User: The target is the T3SS (YopN, CesT) and YbjN peptide-binding chaperone 1 from Micromonospora, possibly just one domain: MNRTDGKAIAALFEQIGWTCEVVDEHTVVTGYRCPVPGYHYPLLIEVKATPHWVYLRALLQREVSFAARGPVLRLISELNVHSRQAKFLLVQGCVVIQAEVPAVQWHPGVFQDMLQTVCRLGTYSGVEISVLATDLTVGVLFEAVQRRAEEADAHTLLGQPEQELDFDISVNRIQDWSQPSEGDA

The starting nanobody is: QVKLEESGGGLVQAGGSLRLSCAASERLFGDYGMAWFRQAPGAEREFVAVIRWSDGSTYYADSVKGRFTISRDNAKVTVYLQMNNLKREDTAVYFCAVGGKFGSYTQPEQYDYWGQGTQVTVSS

Structure prediction before any mutation:
């Protein structure tokens, strides 16, 4: 069995007592409820293998308001200074925590380290990022940063159109995973 | 809120059997996991078994594998734990829990609803 096919990845989750779903030959989805005081912050997690890389991605925040994107970028840049193995990304208006490793280095130990790191980062920062994503007060700072970038030849700073990272995949289609629905009498 | 009620606990001799039940106060919808945990005096809660509601998949702690069987009643939101060949180390308060379809099923913090627990005591 190839170490990076969907069934092999799902077996790694089973070995650590973790429920998941194989969604295609190279993709497994799962989730983690980050335990924070008085709440569980849900992360939707995807493990996706390509010929050269295995990616572990957690969707932390689905939409960041336009006004909050600058402040969120500043926050995740600061968080990234101190994180290891994984990083925060703002991609297509979503905040994602991503770790990756060369496919030839993929093994159970690396899988567990990547998963633990992503879950720890989500637990540490998920609520703060979610609150910031909707806080209109911080939107004023974002507008100031955007104006400064535009004055400094923003064409160079903005670079190419959206990255080729196709995040609108199976993970974005999964609904109601984190808690069972309460029934109607 | 969903309430879980365990029953079937009691005193049993080593090598004996016991069957625990856990019923939800109302119907649950969607895919979810129902689990048993246990807690001995002075210890942390320990995972015992879980069943995924939609497809009936089951998972067990190594310490109970082959001796305990988790099952469900498809007509009700009720889960059972059949405990065979009981040992003194199985003595604990057994708790029923419900959580979502994904995530670490061995970690108590991944479960949203909990029962009050039922005492199981295994004597020599």
């Amino acid at each position: 069995m190839n170490r990076t096919d969907g069934k092999a990845i799902a077996a790694l989750f089973e070995q650590i007592g973790w429920t998941c779903e194989v969604v295609d030959e190279h993709t497994v989805v799962t989730g983690y409820r980050c335990p924070v005081p008085g709440y569980h912050y849900p992360l939707l997690i995807e493990v996706k293998a390509t010929p050269h890389w295995v990616y572990l991605r957690a969707l932390l925040q689905r939409e960041v308001s336009f006004a909050a994107r600058g402040p969120v970028l500043r926050l995740i840049s600061e968080l990234n200074v101190h994180s290891r193995q994984a990083k925060f990304l703002l991609v297509q208006g979503c905040v994602v925590i991503q770790a990756e490793v060369p496919a030839v280095q993929w093994h159970p130990g690396v899988f567990q380290d990547m998963l633990q790191t992503v879950c720890r980062l989500g637990t540490y920062s998920g609520v703060e990022i979610s609150v910031l994503a909707t806080d209109l007060t911080v939107g004023v700072l974002f507008e100031a940063v955007q104006r400064r970038a535009e004055e400094a030849d923003a064409h160079t700073l903005l670079g190419q159109p959206e990255q080729e990272l196709d995040f609108d995949i199976s993970v974005n289609r999964i609904q109601d995973w984190s808690q069972p629905s309460e029934g109607d009498a | 809120q969903v309430k879980l009620e365990e029953s079937g606990g009691g005193l049993v001799q080593a090598g004996g059997s016991l069957r625990l039940s856990c019923a939800a106060s109302e119907r649950l919808f969607g895919d979810y996991g129902m689990a048993w945990f246990r807690q001995a005096p002075g210890a942390e809660r320990e995972f015992v078994a879980v069943i995924r509601w939609s497809d009936g998949s089951t998972y067990y702690a190594d310490s109970v594998k082959g001796r305990f069987t988790i099952s469900r009643d498809n007509a009700k939101v009720t889960v059972y734990l059949q405990m065979n060949n009981l040992k003194r180390e199985d003595t604990a308060v057994y708790f029923c829990a419900v959580g979502g379809k994904f995530g670490s099923y061995t970690q108590p913090e991944q479960y949203d609803y909990w029962g009050q627990g039922t005492q199981v005591t295994v004597s020599s």

Where does it sit?

Expert: Against the target's helix at E14–I16, the G17–C20 loop, strand residues including E21 and V29–R33, and the I174–G183 loop. Numbering is sequential along each chain, not by an antibody scheme. All structures and binding outcomes here are computed, not measured. Each candidate is compared with the parent sequence, the best so far, and replaces it only by improving on it.

User: What happens to binding with Y59D?

Expert: Predicted binding deteriorates sharply. The binder's Y59, in CDR2, rests against the target's E14, and the candidate has no reliable placement. Aspartate removes the ring and puts acid beside acid, either of which could hurt.

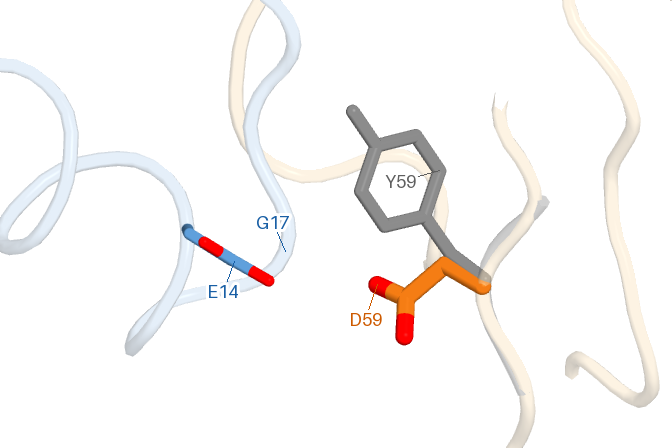
Y59D overlaid on the parent's pose near target E14 and G17, with the old side chain gray, the new orange and target residues blue. The close-ups each come from a single predicted structure, whose polar contacts are dashed; a bond that most other predictions lack is treated as absent in the text.

User: Do R27P and T106L together strengthen, weaken or preserve binding?

Expert: They preserve it, by this estimate. Binder position 27, in CDR1, makes no lasting contact either way. In CDR3, leucine leans on the target's G17, which threonine only grazes. But the nanobody moves, losing contacts with the target's W177, P180 and G183, perhaps cancelling any gain.

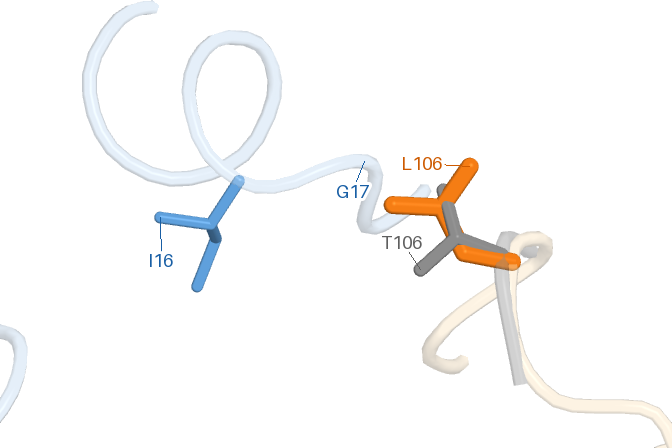
T106L beside target I16 and G17.

User: Is E26D with F102L favourable?

Expert: No, it is predicted to be unfavourable. The binder's E26 lies near the target's like-charged E182, and aspartate keeps that charge. F102, in CDR3, nestles among the target's C20, E21, V29–G31, I174 and W177. Leucine may fill that space less well, but the candidate's placement is uncertain and neither change is isolated.

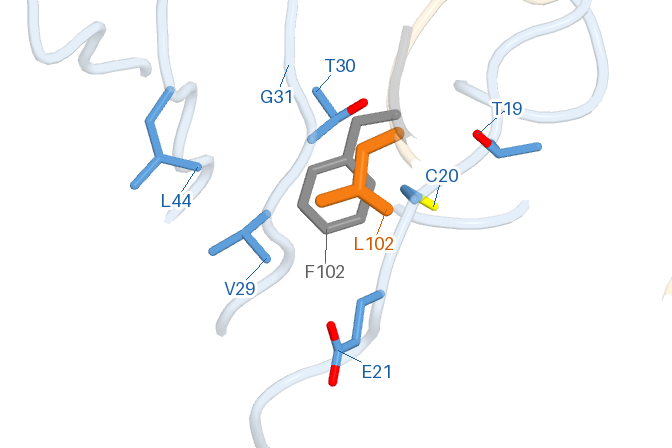
F102L among target T19–E21, V29–G31 and L44.

User: What does S104I do?

Expert: Modelled binding falls steeply. The binder's small S104, in CDR3, lies against the target's W18. With isoleucine no dependable pose emerges, possibly because its branched side chain crowds the spot.

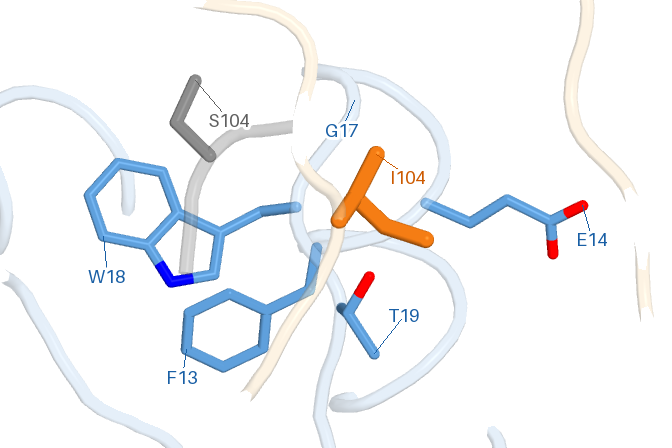
S104I overlaid on the parent's pose near target G17, W18 and T19.

User: What is your estimate for S104Y?

Expert: It greatly weakens predicted binding, again without a trustworthy pose. A ring might seem a natural partner for the target's W18, but both replacements suggest limited room where serine sits.

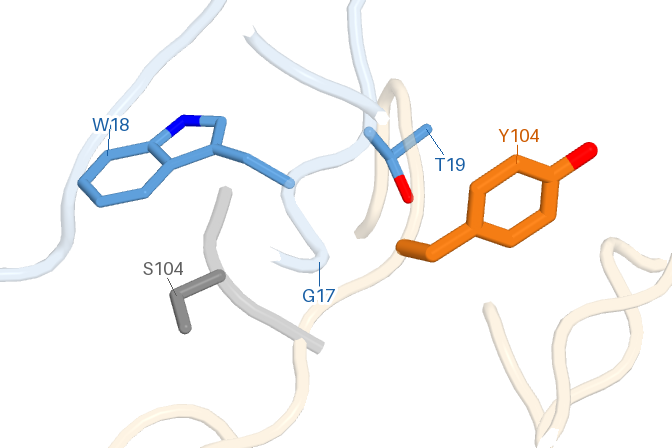
S104Y overlaid on the parent's pose beside target G17–T19.

User: Is Q107F a favourable change?

Expert: No, strongly unfavourable in the prediction. The binder's Q107, in CDR3, only brushes the target's Y32, and the candidate cannot be placed reliably. So faint a contact does not explain the loss.

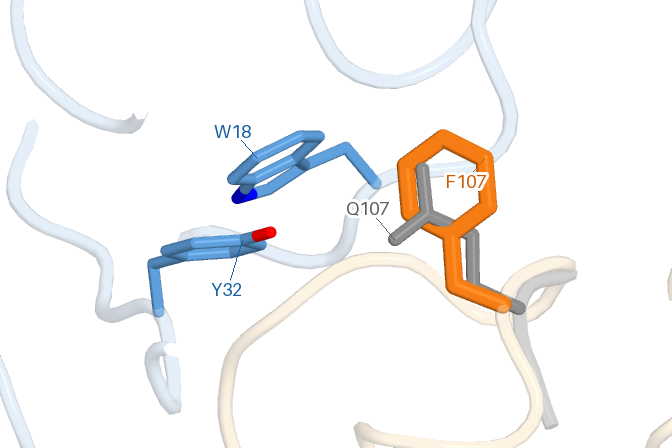
Q107F near target W18 and Y32.

User: What happens with Y105D?

Expert: Predicted binding stays level. The binder's Y105 covers the target's G17–T19 and forms a backbone hydrogen bond with G17. Aspartate keeps that bond, gives up W18 and hydrogen-bonds to T19. Elsewhere, binder Q107 gains a bond to target Y32, while K101 loses hold of target W177. The ring appears dispensable, and the parent sequence stays.

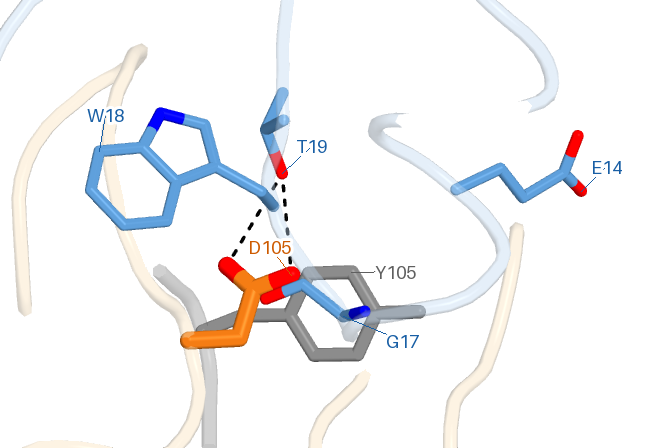
Y105D beside target E14 and G17–T19.

User: Would Y105I with D112S strengthen, weaken or preserve binding?

Expert: Weaken it greatly, by this estimate, leaving no credible pose. Besides replacing the ring over the target's G17–T19, this removes the salt bridge from binder D112, in CDR3, to target R33. Since position 105 tolerates aspartate, the lost bridge is a plausible cause, though isoleucine could also be responsible.

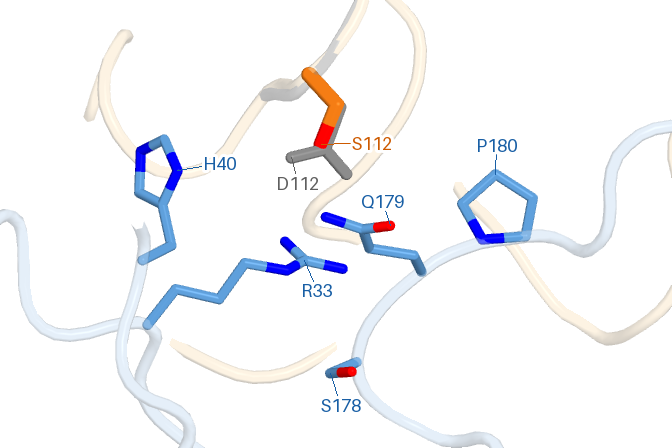
D112S overlaid on the parent's pose near target R33, H40 and S178–P180.

User: Is S104P with Y105K favourable?

Expert: Yes, it is predicted to be favourable, and becomes the parent sequence. Proline keeps serine's contact with the target's W18 and also reaches the target's Y32. Lysine retains the backbone bond to G17 and lies along T19. Compact proline may fit where isoleucine and tyrosine do not, and may stiffen CDR3, but the two changes share the credit.

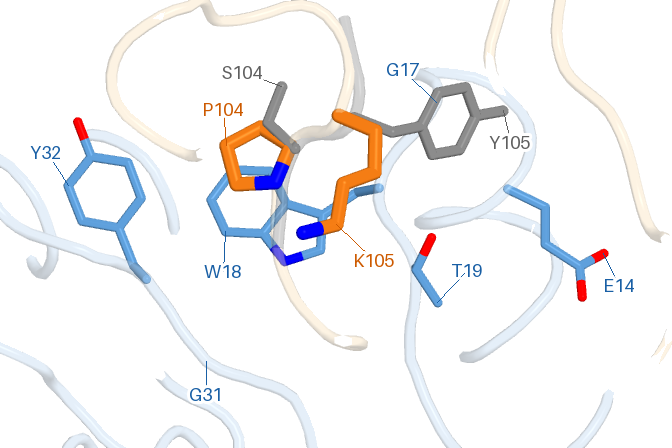
S104P and Y105K near target G17–T19, G31 and Y32.

User: What happens when the binder carries Y32F?

Expert: Binding probably improves in the model, so the change is kept. This CDR1 ring loses its hydroxyl and switches from the target's P180 to T19, whose methyl group may suit it. Binder D112 picks up P180, while F29 loses target S181 and G183. These mixed contacts do not clearly explain the gain.

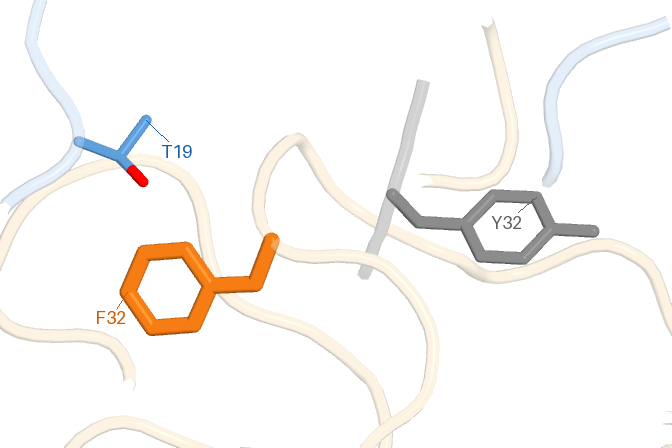
Binder Y32F beside target T19, with the parent overlaid on the new pose.

User: What is your estimate for L28F with F29S?

Expert: They strengthen predicted binding, and both carry forward. In CDR1, L28 touches the target's S181, whereas phenylalanine spans P180 and S181. The binder's F29 has no stable contact in the parent, but serine hydrogen-bonds to the backbone of S181. A ring against proline with a small polar neighbour plausibly suits this loop, though their contributions cannot be separated.

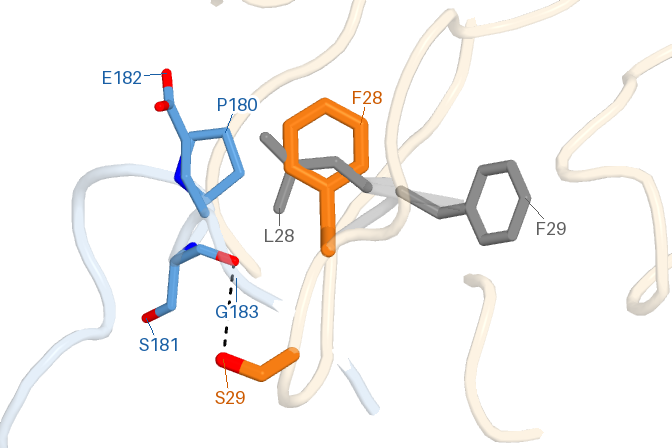
L28F and F29S along target P180–G183.

User: Is G33T favourable?

Expert: Yes, the prediction is favourable, and it joins the parent sequence. The binder's G33, in CDR1, makes no lasting contact, and threonine only skims the target's T19. However, binder K101 and G103 gain hydrogen bonds to T19, and F102 gains a backbone bond with W177. Threonine may act indirectly by bracing CDR3.

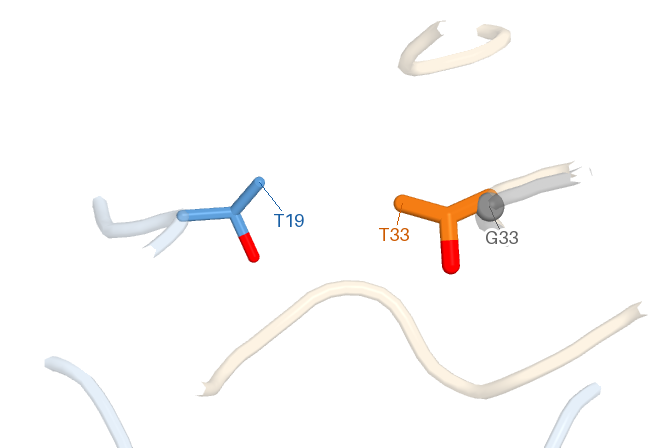
Binder G33T near target T19.

User: What happens with R52W and G103H?

Expert: Predicted binding deteriorates badly, with no reliable pose. The binder's R52, in CDR2, hydrogen-bonds to the backbone of target C20, while G103 bonds through its own backbone to T19. Tryptophan may not reproduce arginine's bond, and histidine may obstruct glycine's close approach. Either could be the cause.

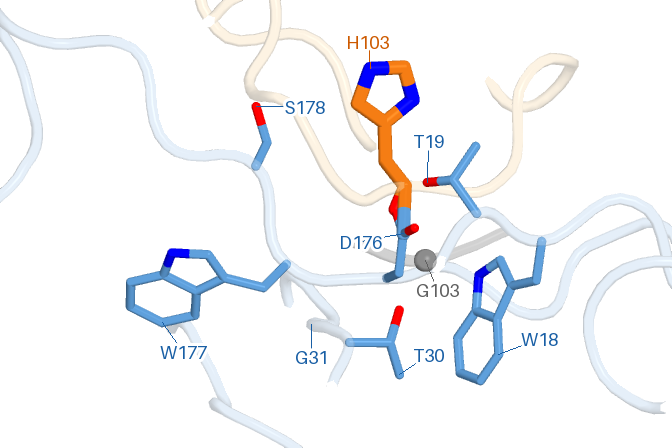
G103H near target W18, T19, T30, G31 and D176–S178.

User: Do Y59N and G100R strengthen, weaken or preserve binding?

Expert: They weaken it greatly, by this estimate. The binder's Y59 now bonds to the backbone of target Q15 and covers I16 and G17, while asparagine holds none of them. G100, in CDR3, lies lightly along target W177–P180, whereas arginine grazes P42. The nanobody repositions, losing bonds to target C20 and S181. Both the lost ring and the added bulk are plausible causes.

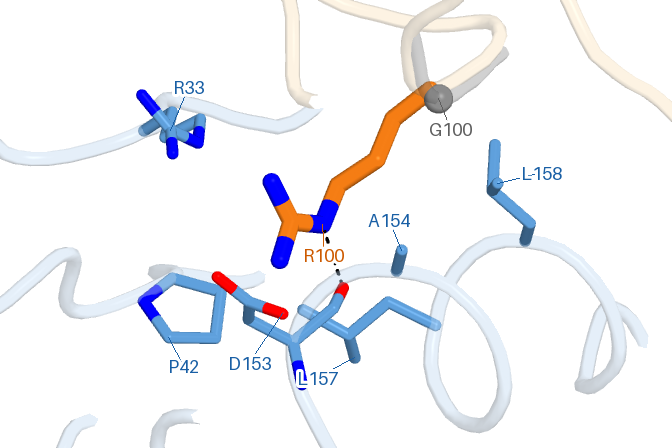
G100R near target R33, P42 and L157, with the parent overlaid on the new pose.

User: Is G99P with T106D favourable?

Expert: No, it is predicted to be very unfavourable. In CDR3, G99 lightly touches the target's P180, and T106 its I16 and G17; neither replacement keeps those contacts. The binder shifts, and although R52 gains a salt bridge with target E14, CDR1 loses contacts along P180–G183. Proline may distort the loop, or aspartate may suit its surroundings poorly.

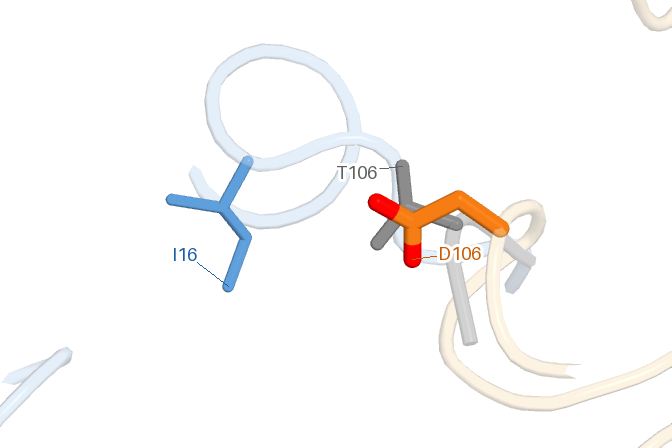
T106D near target I16.

User: Which design comes out best, and what does this target want?

Expert: The best carries L28F, F29S, Y32F, G33T, S104P and Y105K. Its predicted binding is far better than the start's, with a confidently modelled interface: QVKLEESGGGLVQAGGSLRLSCAASERFSGDFTMAWFRQAPGAEREFVAVIRWSDGSTYYADSVKGRFTISRDNAKVTVYLQMNNLKREDTAVYFCAVGGKFGPKTQPEQYDYWGQGTQVTVSS

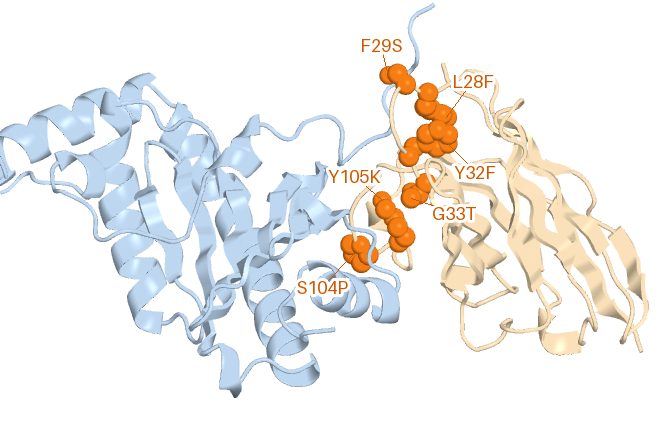
The final complex, with the target pale blue, the binder pale orange and side chains that differ from the start as orange spheres.

The predictions favour a CDR3 that makes backbone bonds with the target's G17, T19 and W177. Binder K101 pairs with target E21, aromatic F102 sits among C20, V29, T30 and W177, and acidic D112 pairs with R33. Position 104 suits a compact residue against W18, while 105 accepts lysine or aspartate.

In CDR1, they favour phenylalanine at 28 with serine at 29 against the target's P180 and S181, and phenylalanine at 32 and threonine at 33 near T19. In CDR2, the best design keeps Y59 on the target's helix and R52 bonded to C20.

They argue against aspartate at binder position 59, isoleucine or tyrosine at 104, and phenylalanine at 107. Replacing the glycines at 99, 100 and 103, shrinking F102 or removing D112's charge also looks risky, though that evidence comes only from paired changes.